# Designing a minibinder for sarcosine oxidase subunit gamma

The target is sarcosine oxidase subunit gamma from Halieaceae, possibly a single domain of it.

Target sequence: MDKQSAAKTLNGAIVGRQHVRVAENTGWALLRLQAFHRSPGAVDNLSQRLGMCLPAAGETIVEDGRRWFWSAPGEWVIAVPAEAGGDTARALREELDGQFIVMSVITDSRVVLDCSGEDARNVLARGSTVDFHPARFGIGQCLNTRFAGVPVMIAQLEEGAFLLFADRSVAAYLRDWFEVSSVTS

Starting binder sequence: EIDEALADEAIEYLNELMGQPLYLDEDNFEEIEDDLYYIQVISDNDIIYNFYLIYEDGKFKLAA

In silico complex, binder last:
């Protein structure tokens, strides 16, 4: 199969095969929230200020129409529909006005890939030693891993449907990787 | 270049904290502001963890 030739589409499709589909997802605006505190209570303070339980390590949750992904201790990624990104950023800056909380709009610095299909887990397993078996990586879970040699956050939002978040600079590399790796040898 | 001795101290602290071997991932260890450090580590099974650490009185602690 001739990858990336004249078949590039405006909808971001990378691989459209009967057993696995990979496509760029442009429907999200992404925000990063970092709590830089010198005490262990920083996360509790953030939780109280927002009036919500923040996702624990390895979790992704939805709260008040915003999807939260745990990324690191004291760091979360928040996804909202792309058209709501500006309003969400403004609302959060007002709500979280404080010296030790940093919010960044990261929409343009990330590529987001959808990966789904009956062989999606097998394809993902070629890029990482993480156990993607349904009993070990379920709906509502996310993690950061070195995937295909680059840092990627991987999440499962629905059964058999995965999101991958990576630096925009590796988007072409990951597209090429999926083209090769989705062809079972 | 990074301060390799200080990075080794941070890794030793994190190995004890997490109860598992962790390795500095691609020299990702930097001082963000006075005595506040960012570090990215990777486990034997390719899980990446990011930490913010405070260096105080000759030792690291978690900054959350």

All structures and binding effects described here are predicted by computation, and none has been measured.

## 1. I47Q

The first swap puts glutamine at I47, in the binder's third strand, where isoleucine only grazes target V130, L143 and N144. The design comes out ahead in the prediction and becomes the parent sequence. Q47 rests against target L143. Its longer, unbranched side chain may reach that residue more easily while offering a polar tip to water.

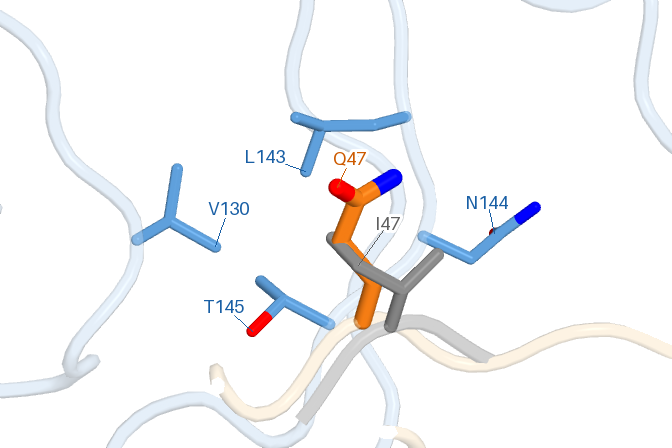
Close-up of I47Q with target V130, L143, N144 and T145, showing the old side chain in gray, the new one in orange and the target's residues in blue. These views use one predicted model apiece and draw its polar contacts as dashes; the description keeps to bonds found in a majority of the models.

## 2. F51Y

Binder F51, in the same strand, lies against target P73 and becomes tyrosine. The swap is expected to enhance affinity and is carried forward. Y51 keeps the contact, a familiar pairing of an aromatic face with a proline ring. Elsewhere, binder Y52 gains a hydrogen bond to target E75, while binder A63 stops packing against target H37. The benefit may therefore come from a small adjustment of the pose.

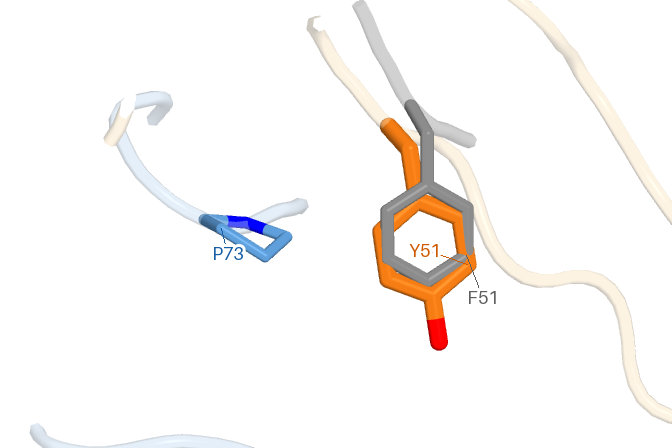
Close-up of F51Y with target P73.

## 3. I32L, D34E, L36I and D44E

Binder I32 and L36, in the first and second strands, both lean on target F36. In the binder's loops, D34 makes a backbone hydrogen bond to target R38, and D44 just brushes target T129.

The modelled interaction gets stronger, and all four swaps join the parent sequence. Each new residue keeps its predecessor's contacts, and binder Y52 now also packs against target Q34. Reshaping the hydrophobic side chains around target F36 may improve the fit, but no single swap can be credited.

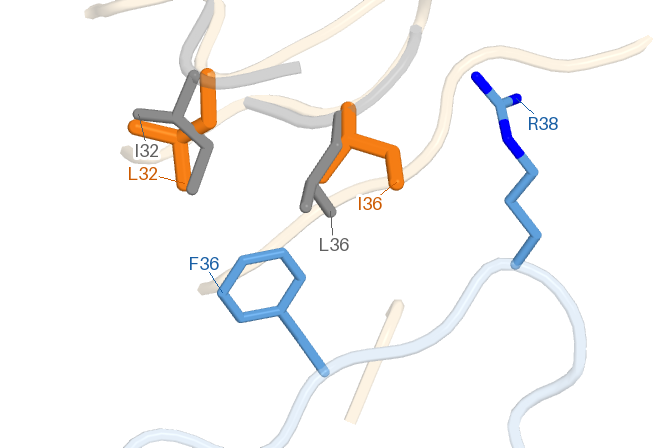
Close-up of L36I and I32L with target F36 and R38.

## 4. L62E

Glutamate replaces L62, a residue of the binder's fourth strand with no lasting target contact. This design is expected to be a much weaker binder and is set aside. No reliable bound arrangement emerges. The target contacts do not explain this, though leucine may support the binder's own fold in a way a charged residue cannot.

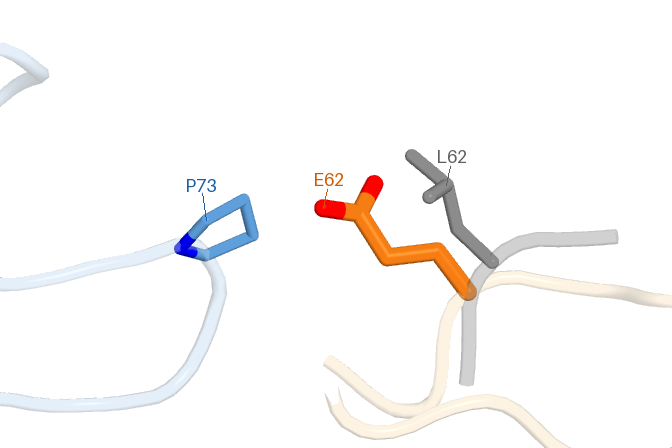
Close-up of L62E with target P73.

## 5. Y38K

Binder Y38, in the second strand, has only a glancing contact with target E75 and is swapped for lysine. The design falls far behind in the prediction, so Y38 stays. Lysine could in principle pair with the glutamate, yet the complex cannot be placed with confidence. The aromatic ring may matter more for supporting the binder's sheet than for touching the target.

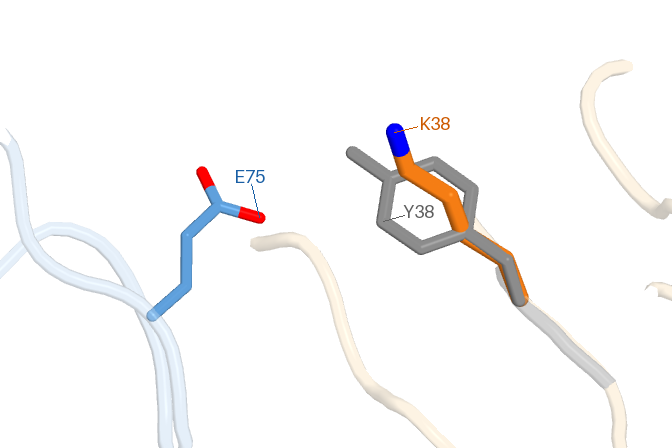
Close-up of Y38K, laid onto the earlier design's pose, with target E75.

## 6. Y51R

Arginine takes the place of binder Y51, whose ring sits on target P73. The swap is predicted to be very harmful and is dropped. The design has no convincing pose. Both phenylalanine and tyrosine hold the proline contact, which suggests that this position needs an aromatic ring and that a flexible, charged chain is a poor substitute.

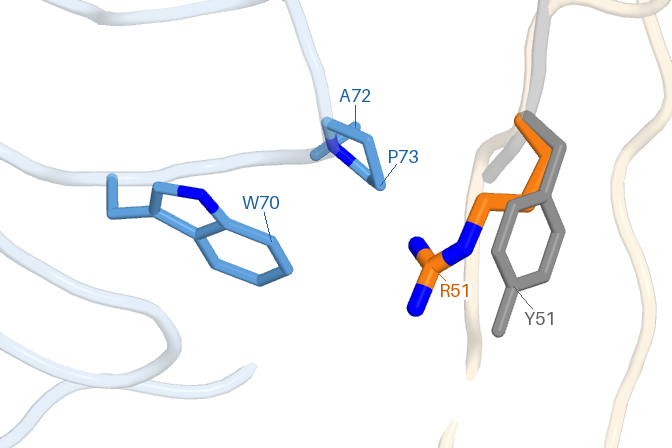
Close-up of Y51R, laid onto the earlier design's pose, with target W70, A72 and P73.

## 7. N45R, D46Q, I48H and A64D

Binder N45, in the loop before the third strand, makes hydrogen bonds involving backbone atoms with target T129 and V130. Binder D46 hydrogen-bonds to target T129, T145 and R146. Binder I48 pairs its backbone with target N144 and packs against N144, T145, R146 and P151. The binder's terminal A64 touches target P73.

Together the swaps are expected to reduce affinity sharply, and none is kept. The binding mode becomes uncertain. A plausible cause is disruption of the stretch that pairs with the target's strand, although this design cannot separate the individual effects.

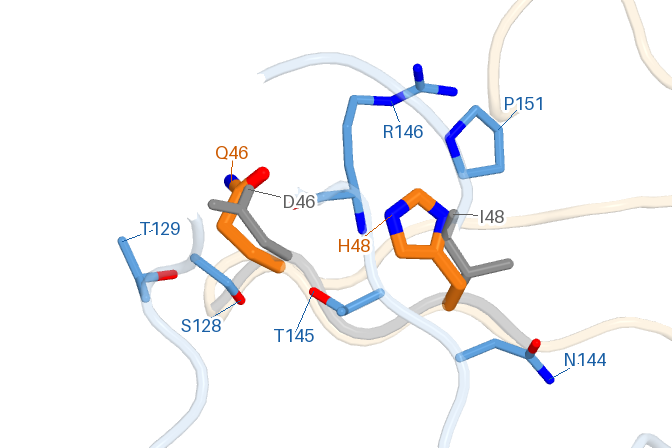
Close-up of I48H and D46Q, laid onto the earlier design's pose, with target S128, T129, N144, T145, R146 and P151.

## 8. D46Q

Here only D46 changes, the binder residue that hydrogen-bonds to target T129 and, through backbone atoms, to T145 and R146. The modelled interaction gets much weaker, and the parent sequence keeps aspartate.

Q46 retains the bonds to T145 and R146 but loses the one to T129, and binder A64 leaves target P73. The short carboxylate probably has the right reach for the threonine, and its charge may suit the nearby arginine. This swap alone could account for much of the previous design's predicted loss.

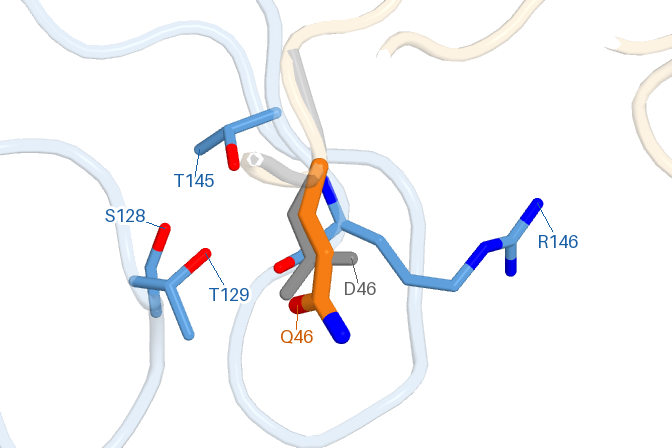
Close-up of D46Q with target S128, T129, T145 and R146.

## 9. E26R, E34K, A63Q and A64L

These are all binder loop positions. E26 packs and forms a salt bridge with target R146, and E34 has a backbone hydrogen bond to target R38. A63 bonds backbone to backbone with target H37, and A64 touches target P73.

The design ends up well behind in the prediction and is discarded. It finds no dependable pose. Positive charges next to the target's arginines could be repelled, and larger residues could crowd the binder's tail, but neither effect is isolated.

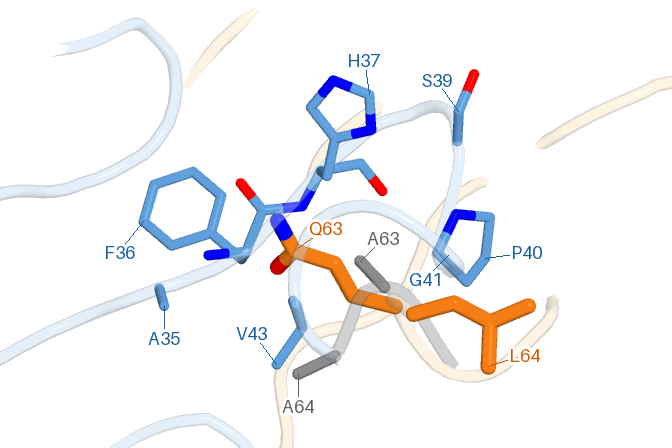
Close-up of A64L and A63Q, laid onto the earlier design's pose, with target residues including F36, H37 and P40.

## 10. E26D

This swap shortens binder E26, the loop residue that lies along target R146 and forms a salt bridge with it. It is predicted to be harmless but brings no gain, so E26 remains. D26 only skims the arginine. The bridge appears dispensable, perhaps because the negative charge is preserved and neighboring binder D25 can also pair with R146.

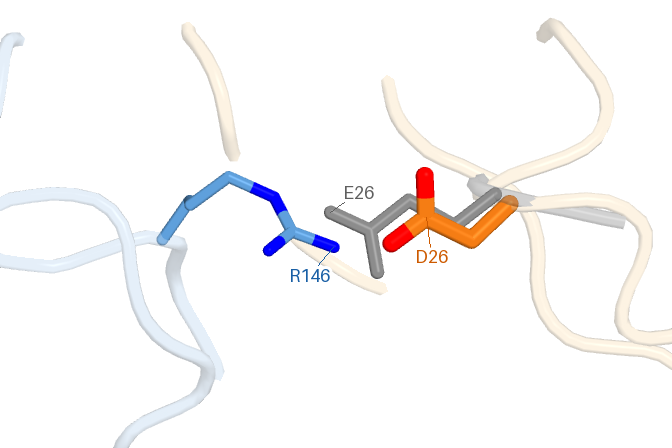
Close-up of E26D with target R146.

## 11. S43T

Threonine replaces S43, which sits in the binder's second strand without a persistent target contact. The swap is expected to reduce affinity greatly and is not adopted. T43 makes no steady contact either, but binder L32 loses its packing on target F36, and binder A64 its packing on target P73. The added methyl group may distort the sheet, an indirect effect that the contacts cannot confirm.

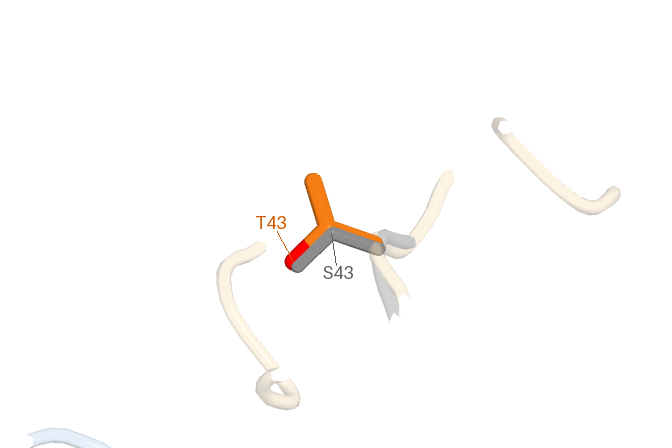
Close-up of S43T, with no target residue near enough to be drawn.

## 12. I54V

Binder I54, in the third strand, packs against target R38 and is trimmed to valine. The design is expected to be a stronger binder, and V54 enters the parent sequence. The contact with R38 persists. Valine keeps the branching that suits a strand and may leave the arginine more room, though the contacts show no clear cause.

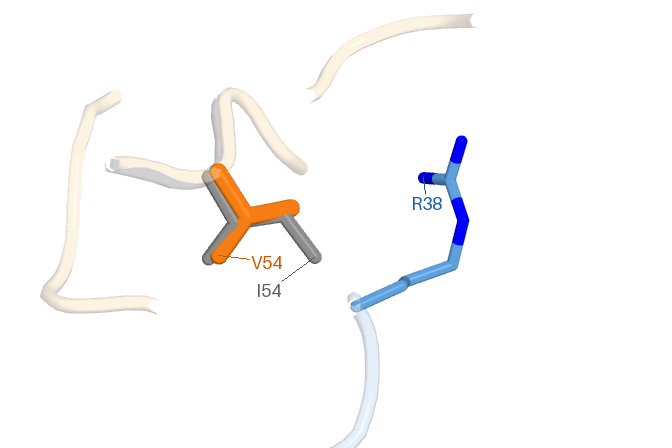
Close-up of I54V with target R38.

## 13. Y38K

Lysine is tried at binder Y38 again, now with V54 present. The tyrosine still touches target E75 only lightly. The swap is predicted to be strongly harmful and is left out. As before, no trustworthy pose results, consistent with a structural role for the ring that a possible charge pair cannot replace.

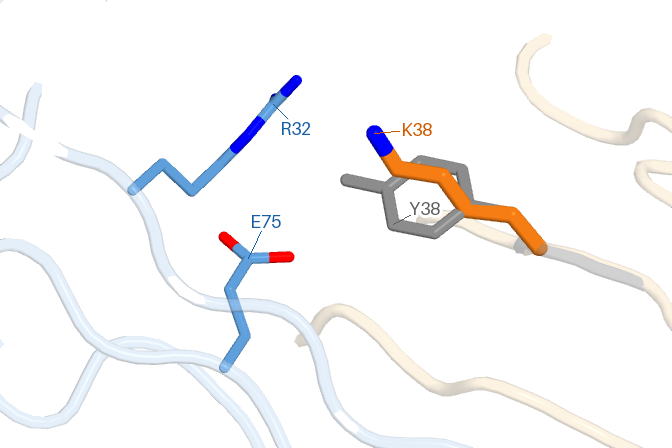
Close-up of Y38K, laid onto the earlier design's pose, with target R32 and E75.

## 14. D35I

Binder D35, in the loop before the second strand, forms a salt bridge with target R38 and is changed to isoleucine. The modelled interaction weakens greatly, so D35 is retained. The design no longer docks convincingly. Isoleucine cannot balance the arginine's charge, and its branched side chain may also fit a tight loop less well than aspartate.

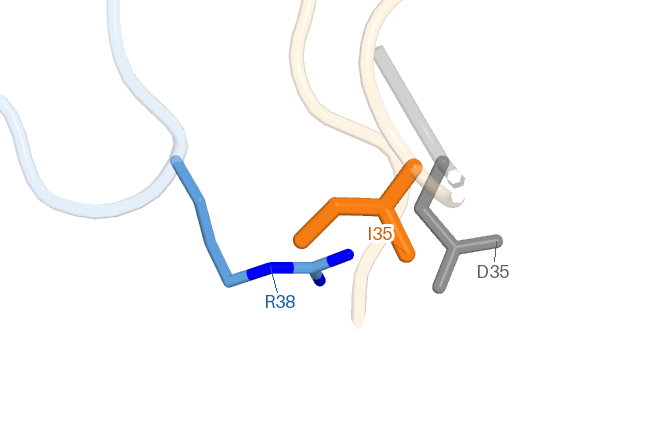
Close-up of D35I, laid onto the earlier design's pose, with target R38.

## 15. Y38D, Y55R, A63R and A64S

The binder's strand residues Y38 and Y55 lightly touch target E75 and R38, respectively. In the binder's tail, A63 shares a backbone hydrogen bond with target H37, and A64 now rests on target F36.

This design is expected to be a far weaker binder, and the parent sequence is unchanged. Its placement is unresolved. Both tyrosine swaps put like charges near each other across the interface, and losing the ring at binder position 38 fits the Y38K results. Any of the four swaps could contribute.

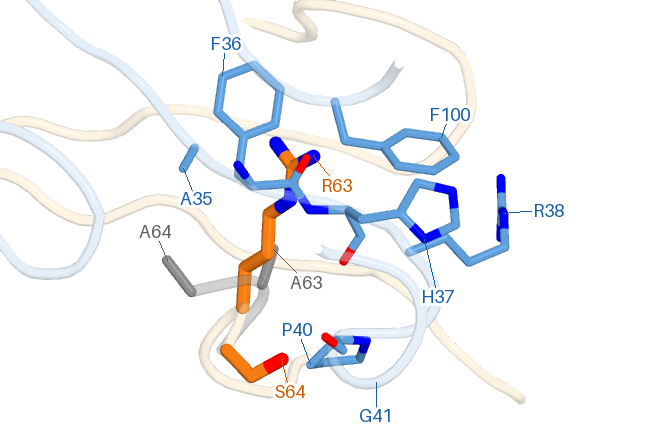
Close-up of A63R and A64S, laid onto the earlier design's pose, with target residues including F36, H37, R38 and P40.

## 16. A5P

Proline replaces A5, in the binder's first helix, which has no regular contact with the target. The design comes out about level in the prediction and is not carried forward. P5 also stays clear of the target. Proline often breaks helices, but it is probably tolerated here because it lies near the start of one.

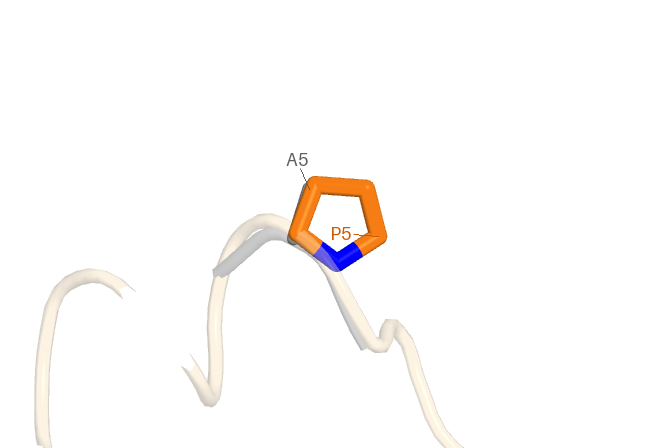
Close-up of A5P, with no target residue near enough to be drawn.

## 17. E56D

Binder E56, in the third strand, makes marginal contact with target R38 and becomes aspartate. Predicted affinity is essentially unchanged, and the parent sequence keeps E56. D56 has no steady target contact, while binder E26 and Q47 pick up packing on target R146 and L143, respectively. The glutamate's light touch seems to contribute little.

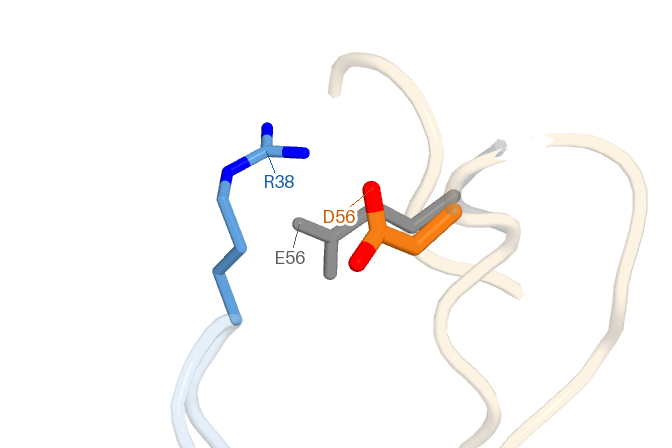
Close-up of E56D with target R38.

## 18. Y52R, V54I, Y55D and L62Y

In the binder's third strand, Y52 hydrogen-bonds to target Q34 and E75 and packs against Q34 and F36. Binder V54 rests on target R38, which binder Y55 just brushes. Binder L62, in the fourth strand, grazes target P40.

The design comes out far behind in the prediction, and none of its swaps is kept. No credible pose is found. Losing Y52's combination of ring and hydroxyl is a reasonable suspect, but it is not tested alone. V54I is unlikely to be the whole cause, since earlier designs dock with isoleucine there.

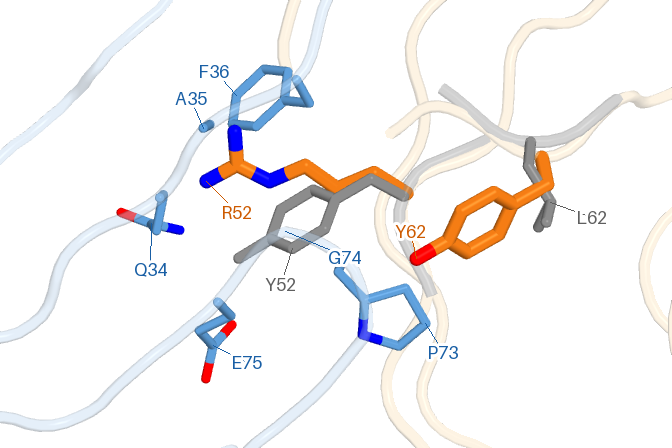
Close-up of Y52R and L62Y, laid onto the earlier design's pose, with target residues including Q34, F36, P73 and E75.

## The best design and what the target wants

The best design is the one from design 12, carrying I32L, D34E, L36I, D44E, I47Q, F51Y and I54V. It comes out far ahead of the start in the prediction, with a confidently modelled interface.

Final binder sequence: EIDEALADEAIEYLNELMGQPLYLDEDNFEELEEDIYYIQVISENDQIYNYYLVYEDGKFKLAA

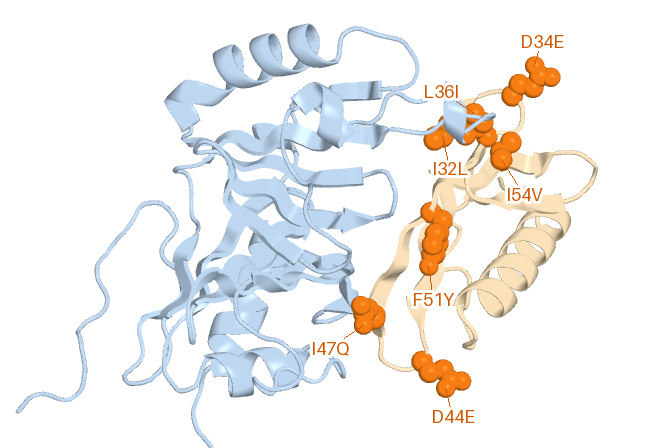
The whole final complex, with the target in pale blue, the binder in pale orange and the side chains that differ from the start as orange spheres.

The predictions favor a binder strand that pairs with target N144 to R146. Binder I48 supplies hydrophobic packing there, and binder D46 supplies a short acidic side chain that reaches target T129. Beside them, glutamine is preferred to isoleucine at binder position 47, near target L143.

They also favor aromatic residues further along that strand: binder Y51 on target P73, and binder Y52 bonding to target Q34 and E75. Target F36 is covered by the binder's nonpolar L32, I36 and A64, along with Y52.

The target's arginines are best met with acids and compact hydrophobic residues. Target R38 takes binder D35, I36 and V54, while target R146 takes binder D25, E26 and I42. Of the acids, D35 appears important, whereas E26 tolerates shortening.

The predictions argue against arginine at binder position 51, glutamine at 46 and isoleucine at 35. Designs that add positive charge near the target's arginines or enlarge the tail also fare poorly, though only combined swaps test this. Binder Y38, S43 and L62 are best preserved despite having little or no target contact, probably because they help hold the binding surface in shape.